# Design review: a minibinder against an archaeal TrmB-family protein

The surface covered by the binder ran from a helix rich in basic and polar side chains across to neighbouring strands bearing a phenylalanine. It belonged to the target, an archaeal transcription regulator TrmB N-terminal domain-containing protein, and the binder was a helical minibinder of 78 residues. All structures and outcomes here were computed, and none was checked by experiment.

Target sequence: MSVSPLGKLIRGSASCSDLISCLYALNSTEIDIFFSLYGMEEITLERLSTAAGRDKSTIHRILEKLVSAGLCFKDTKAMEKGGFRNIYYTISPEKLIEKITYDAEKISEGLNSALKQFPENFASRTGLRKVI

Starting design: SSNLSPAQLIAKARSLAQRLRDVVRERRRSGDRGDEEELELLEYLADEIDLNLGKYQRNPKWRELLEEIIEVGEQALQ

Predicted complex (target, then binder):
Amino acid sequence: MSVSPLGKLIRGSASCSDLISCLYALNSTEIDIFFSLYGMEEITLERLSTAAGRDKSTIHRILEKLVSAGLCFKDTKAMEKGGFRNIYYTISPEKLIEKITYDAEKISEGLNSALKQFPENFASRTGLRKVI
Amino acid sequence: SSNLSPAQLIAKARSLAQRLRDVVRERRRSGDRGDEEELELLEYLADEIDLNLGKYQRNPKWRELLEEIIEVGEQALQ
Repeated sequence: MSVSPLGKLIRGSASCSDLISCLYALNSTEIDIFFSLYGMEEITLERLSTAAGRDKSTIHRILEKLVSAGLCFKDTKAMEKGGFRNIYYTISPEKLIEKITYDAEKISEGLNSALKQFPENFASRTGLRKVI
Repeated sequence: SSNLSPAQLIAKARSLAQRLRDVVRERRRSGDRGDEEELELLEYLADEIDLNLGKYQRNPKWRELLEEIIEVGEQALQ
């Protein structure tokens, strides 16, 4: 079993995949799907399901998770033959770098704030009062 | 499927959304400790089916998207 993405990050050995996995809570399958999107011309549920060899429910869940994280975007387009389809597109590499930088800075700020509050929050939650 | 009448498609969508919600309710009540994240996703799918059904009922051009989310919901129950 490999060390978790967070464990690799803490030890200073994280890849770009490990960083994204840690920041956005993506498992290895979701990461592989995310990176594969950059090789696709037009992303639809059906095409990605076929390309990945996974059922549409699994792919739909992954796409919605990526959209929620801001790593992917959904657009509904009218088809030439009538009707509508959902088309997905990925964040551009340049915007991804900007997003990761920003999100990592916000997470770092949140961690520091949580650490400052941890002794009191832990004491309150557990009833263990230590005066320092 | 592509051959269902509008009424049959509507009934199928409603039945599926209800079944998804019933599965979630039963698993929570019985203490079947599946992944709670999975149960939340099933609830989300039921809501998505209802949303897409509403769109279809207002505009039949939404049929293909409704059929797609139905297929997703059916596979999620397998």

The binder's third helix made most of the starting contacts. Its K61, W62 and L65 gathered around target F84, E68 lay against target L45, and I69 against target H60. Further along, E71, V72 and Q75 met the target stretch from D55 to H60. From the second helix, L41 rested on target R61 and Y44 hydrogen-bonded to target E64.

Each round altered the running best, initially the starting design. All changes were to the binder, and target residues are labelled as such.

## Along the third helix

Round 1 combined K61L, W62L and E68I, which made the predicted interaction much weaker than that of the running best. K61 and W62 had both leaned on target F84, with W62 also reaching target T76, while E68 had met target L45. The variant had no reliable docking position, and the loss could not be assigned to any one change.

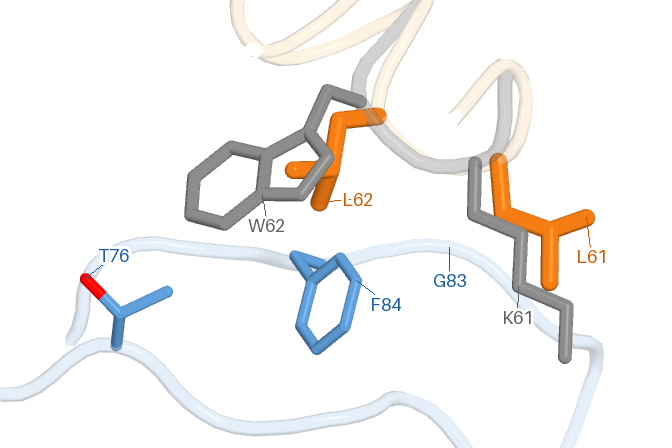
W62L and K61L overlaid on the earlier pose near target T76, G83 and F84, with old side chains gray, new ones orange and target residues blue. Only one of the repeated predictions is pictured each time, with dashes for its possible hydrogen bonds; some don't hold up in repeat predictions, and the text doesn't count them.

With K61R, E71R and Q75M in round 2, the binder was expected to bind far less avidly. E71 had formed a salt bridge with target K56, and Q75 had hydrogen-bonded to the backbone of target K56 and S57. No dependable complex emerged. Arginine facing a lysine and methionine replacing a polar amide were both plausible causes.

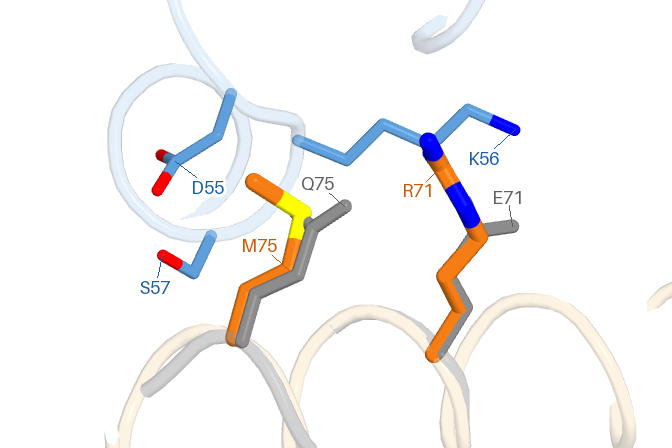
Q75M and E71R overlaid on the earlier pose beside target D55, K56 and S57.

The K61L, E68D and E71M variant of round 3 lost a great deal of predicted strength against the running best. Its placement was uncertain. The changes together disturbed side chains that had touched target F84, L45 and K56, and methionine could not have kept the salt bridge.

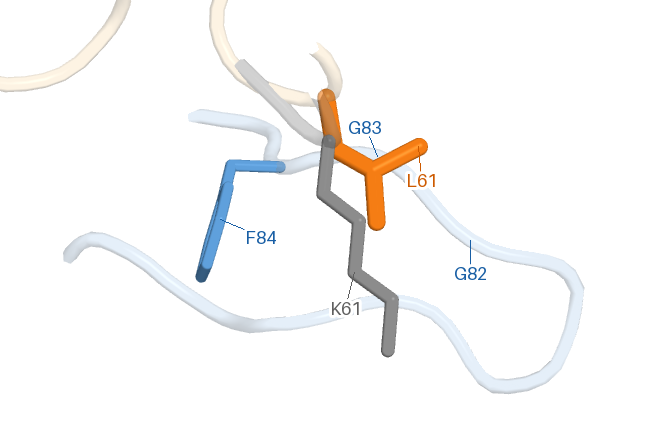
K61L beside target G82, G83 and F84.

## Around the target's basic helix

Round 4 tried L41Y alone, and the modelled interaction became much weaker. Leucine had rested against target R61, whereas the tyrosine variant settled into no trustworthy pose. The larger ring may have been hard to accommodate in this design, but no new contacts were available to show why.

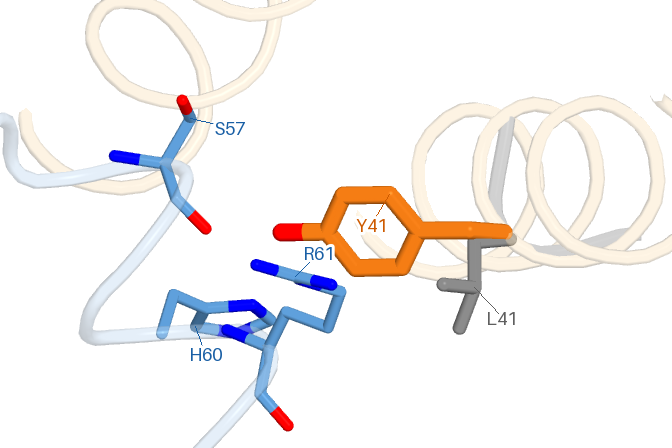
L41Y overlaid on the earlier pose near target S57, H60 and R61.

With L41F, E71K and V72L in round 5, the binder was predicted to hold the target far less tightly. It could not be placed with confidence. Lysine reversed the charge opposite target K56, and larger side chains replaced both L41, against target R61, and V72, against target K56, S57 and H60. Repulsion, crowding or both may have contributed.

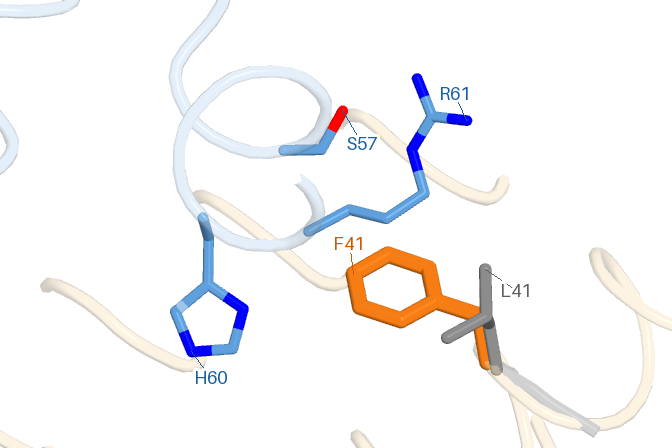
L41F overlaid on the earlier pose near target S57, H60 and R61.

The round 6 variant, E71Q, V72G and Q75R, fell well below the running best in computed strength. Again there was no clear binding position. Glutamine removed the charge paired with target K56, glycine removed the valine's packing and tends to loosen helices, and arginine replaced the glutamine that had bonded to the target backbone. Their effects could not be separated.

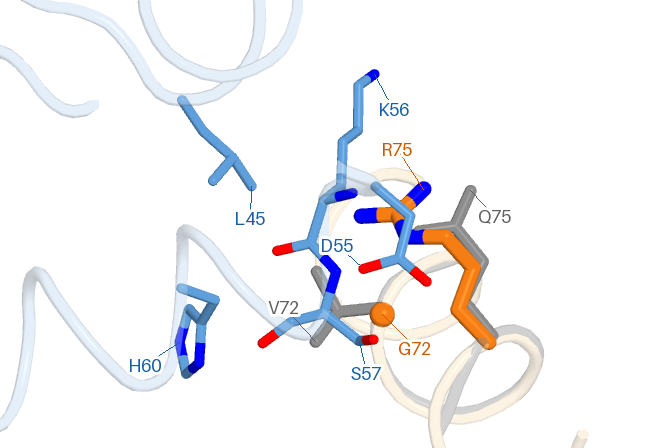
Q75R and V72G overlaid on the earlier pose near target L45, D55, K56, S57 and H60.

## The F84 patch and its surroundings

In round 7, L41D, W62Y and L65A left the predicted interaction about as strong as in the running best, and were not kept. D41 still lay against target R61, and Y62 retained target F84 but not T76. A65 only grazed target F84, where leucine had packed against both it and target R85. Elsewhere, Q75 stopped packing on target K56, while binder E48 gained a hydrogen bond to target H60 and a salt bridge to target K74. These polar gains may have offset the lost packing.

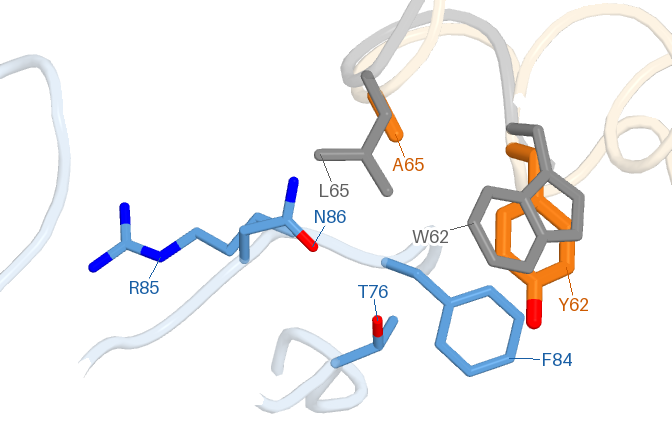
W62Y and L65A beside target T76, F84, R85 and N86.

With E64F in round 8, the binder was expected to bind much less avidly. Binder E64 had only brushed target G83 and F84, yet the variant had no reliable pose. So marginal a contact did not explain the loss, although a bulky, hydrophobic ring may have suited this edge poorly.

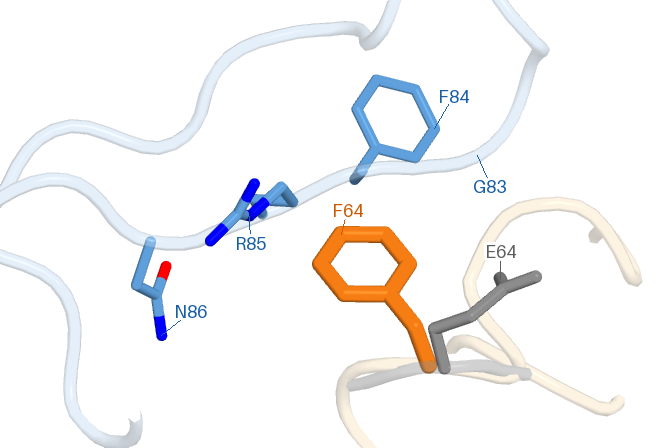
E64F overlaid on the earlier pose near target G83, F84, R85 and N86.

The E68D variant of round 9 lost much of the running best's predicted strength. Glutamate had packed against target L45, and with aspartate the docking became uncertain. Because the charge was unchanged, the likely issue was shorter reach or aspartate's poorer fit in a helix. This change alone might have been enough to account for round 3.

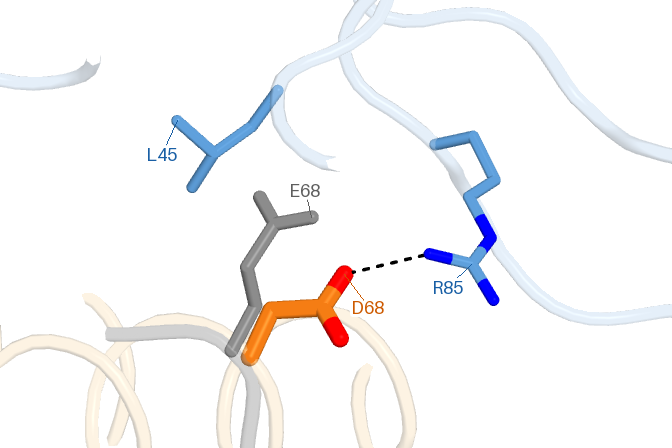
E68D beside target L45 and R85.

In round 10, K61T made the modelled interaction neither clearly stronger nor weaker, so the running best stood. Lysine had lain against target F84, whereas threonine scarcely reached target G83 and F84. Binder E48 again found target H60, and Q75 lost its packing on target K56. A long side chain at position 61 appeared dispensable.

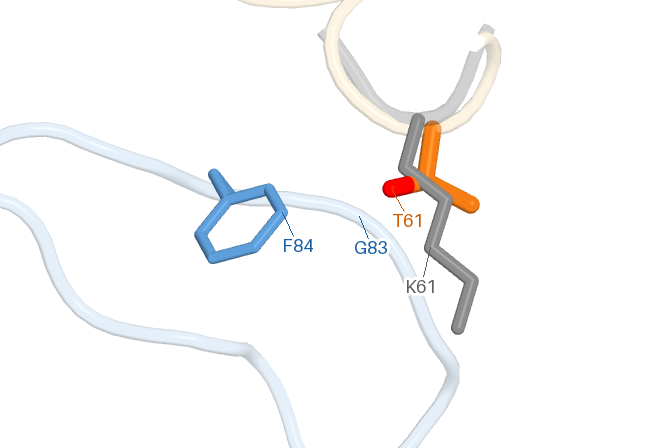
K61T beside target G83 and F84.

## The edges of the interface

With N59Q, Q75K and A76S in round 11, predicted binding was far weaker. N59, in a binder loop, had barely met target F84, and A76 had just skimmed target S57. No convincing complex formed in the model. Q75 had the most contact to lose, including its hydrogen bonds to the target backbone, which made it the likeliest cause, though an unproven one.

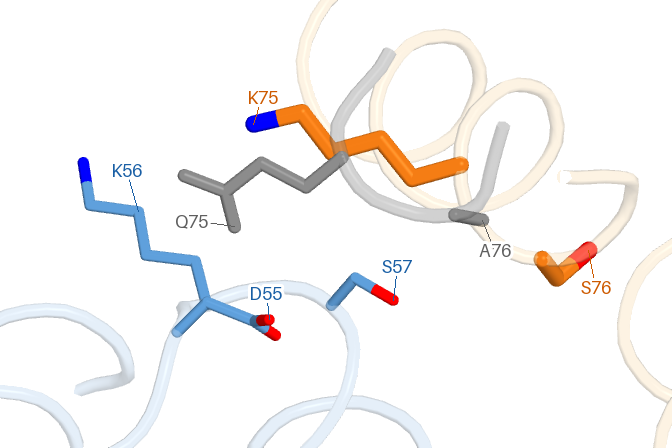
Q75K and A76S beside target D55, K56 and S57.

The E64K variant of round 12 roughly kept the computed strength of the running best and was not adopted. Lysine made no lasting target contact in place of glutamate's faint ones, and Q75 no longer packed on target K56. Taken with round 8, this suggested that binder position 64 accepted a flexible side chain of either charge more readily than an aromatic ring.

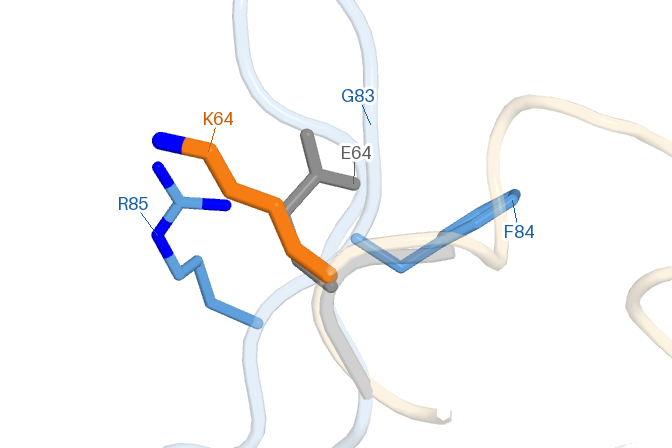
E64K beside target G83, F84 and R85.

## Polar contacts across the helix and strands

Round 13 combined L41Y, W62Y and Q75E, which made the predicted interaction much stronger, and all three were carried forward as the running best. Y41 kept leucine's packing on target R61 and added hydrogen bonds to target H60 and to the backbone of target S57 and R61. Y62 stayed on target F84 without reaching T76. E75 preserved the bonds to the backbone of target K56 and S57, despite sitting near the like charge of target D55. Binder I69 eased away from target H60, and V72 from target K56.

The tyrosine's new bonds offered a tempting explanation, but L41Y alone had fared badly in round 4, and W62Y had appeared in a neutral variant. The gain therefore belonged to the combination.

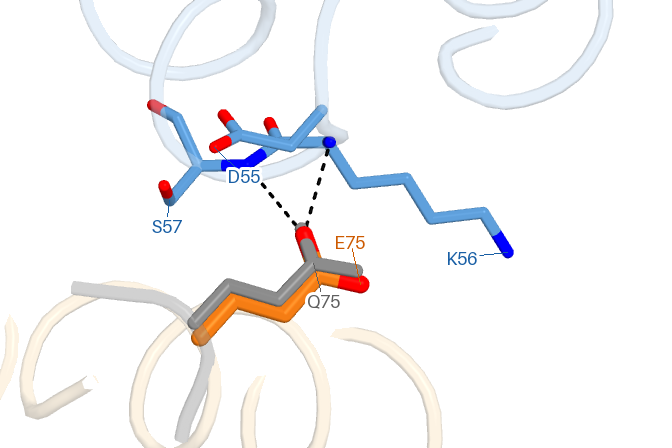
Q75E beside target D55, K56 and S57.

With E37N in round 14, the binder was expected to bind far less avidly than the new running best. E37 had made only a faint contact with target K65, yet the variant could not be docked reliably. That contact was too slight to explain the result, though losing a negative charge near a lysine may have mattered.

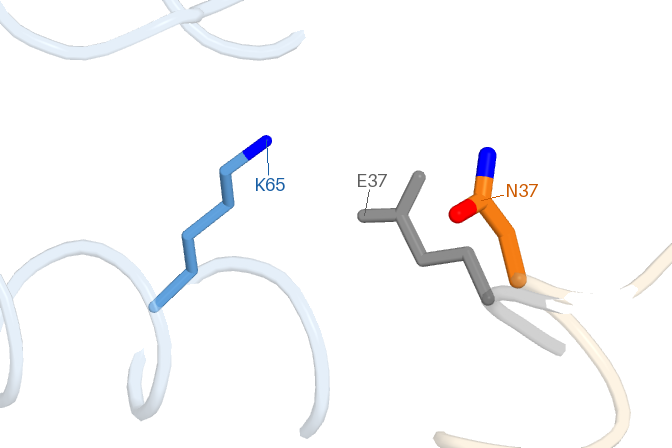
E37N beside target K65.

The I69Y variant of round 15 gained predicted strength and became the running best. Isoleucine had by then hardly touched target H60, while tyrosine hydrogen-bonded to target K74 and N86. Its length and hydroxyl probably suited these polar strand residues. The surroundings adjusted as well: binder E48 formed a salt bridge with target K74, and E37 came near the like-charged target E30. Y41 gained packing on target H60 as Y44 lost it, and Y41 gave up its backbone hydrogen bonds, which suggested that those were not essential.

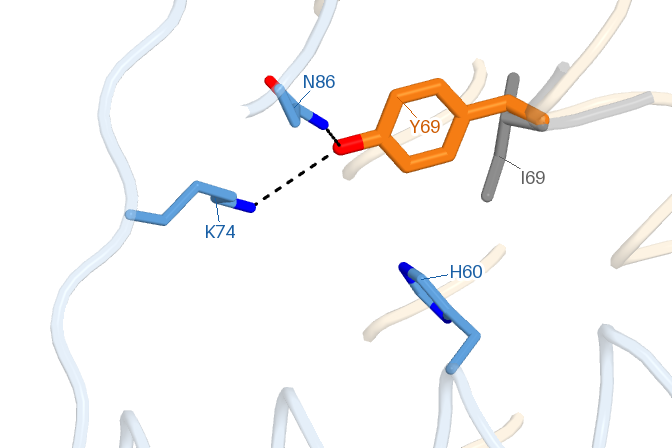
I69Y beside target H60, K74 and N86.

In round 16, E48L made the modelled interaction much weaker than that of the running best. The salt bridge to target K74 disappeared, and leucine only grazed target H60. The binder also shifted, and L65 came off target F84. The charge pair had probably helped to hold the binder in position.

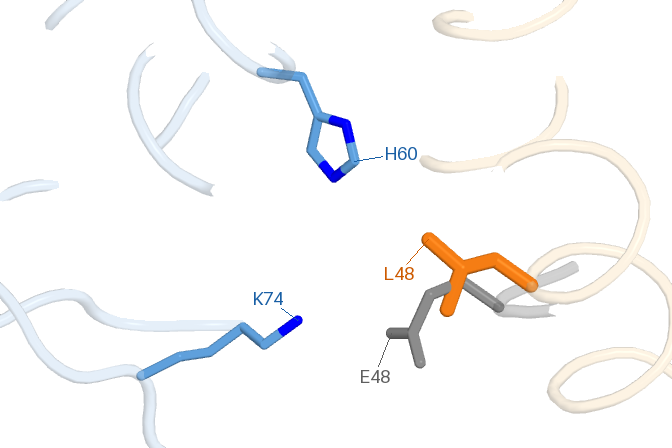
E48L beside target H60 and K74.

## What the target favors

The best design came from round 15 and carried L41Y, W62Y, I69Y and Q75E. It was predicted to bind far more strongly than the starting design, with a confidently modelled interface.

Final design: SSNLSPAQLIAKARSLAQRLRDVVRERRRSGDRGDEEELEYLEYLADEIDLNLGKYQRNPKYRELLEEYIEVGEEALQ

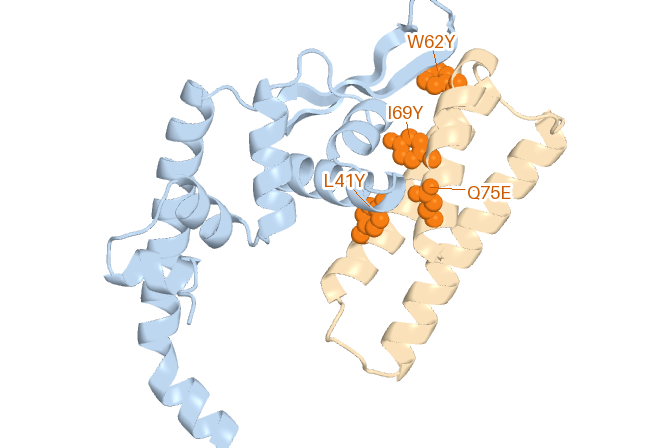
The whole final complex, with the target pale blue, the binder pale orange and side chains that differ from the start as orange spheres.

The predictions favored acidic side chains opposite the target's lysines: E37 at target K65, E48 at target K74 and E71 at target K56. Single changes supported E37 and E48. Every variant replacing E71 fared badly, but each carried other changes too.

They also favored tyrosines where a long side chain could end in a hydrogen bond. Y69, reaching target K74 and N86, had the clearest support. Y41 met target H60 and R61 but was favored only together with Y62 and E75. Y44, never varied, bonded to target E64 and K74.

Packing came from K61, Y62 and L65 around target F84, where smaller side chains were tolerated in some variants, from V72 against the target's helix, and from E68 against target L45. At position 75, glutamine and glutamate both bonded to the target backbone, while variants carrying methionine, lysine or arginine there did poorly.

The clearest things to avoid, by these predictions, were asparagine at binder position 37, leucine at 48, phenylalanine at 64 and aspartate at 68. Even positions that hardly touched the target could be costly to change.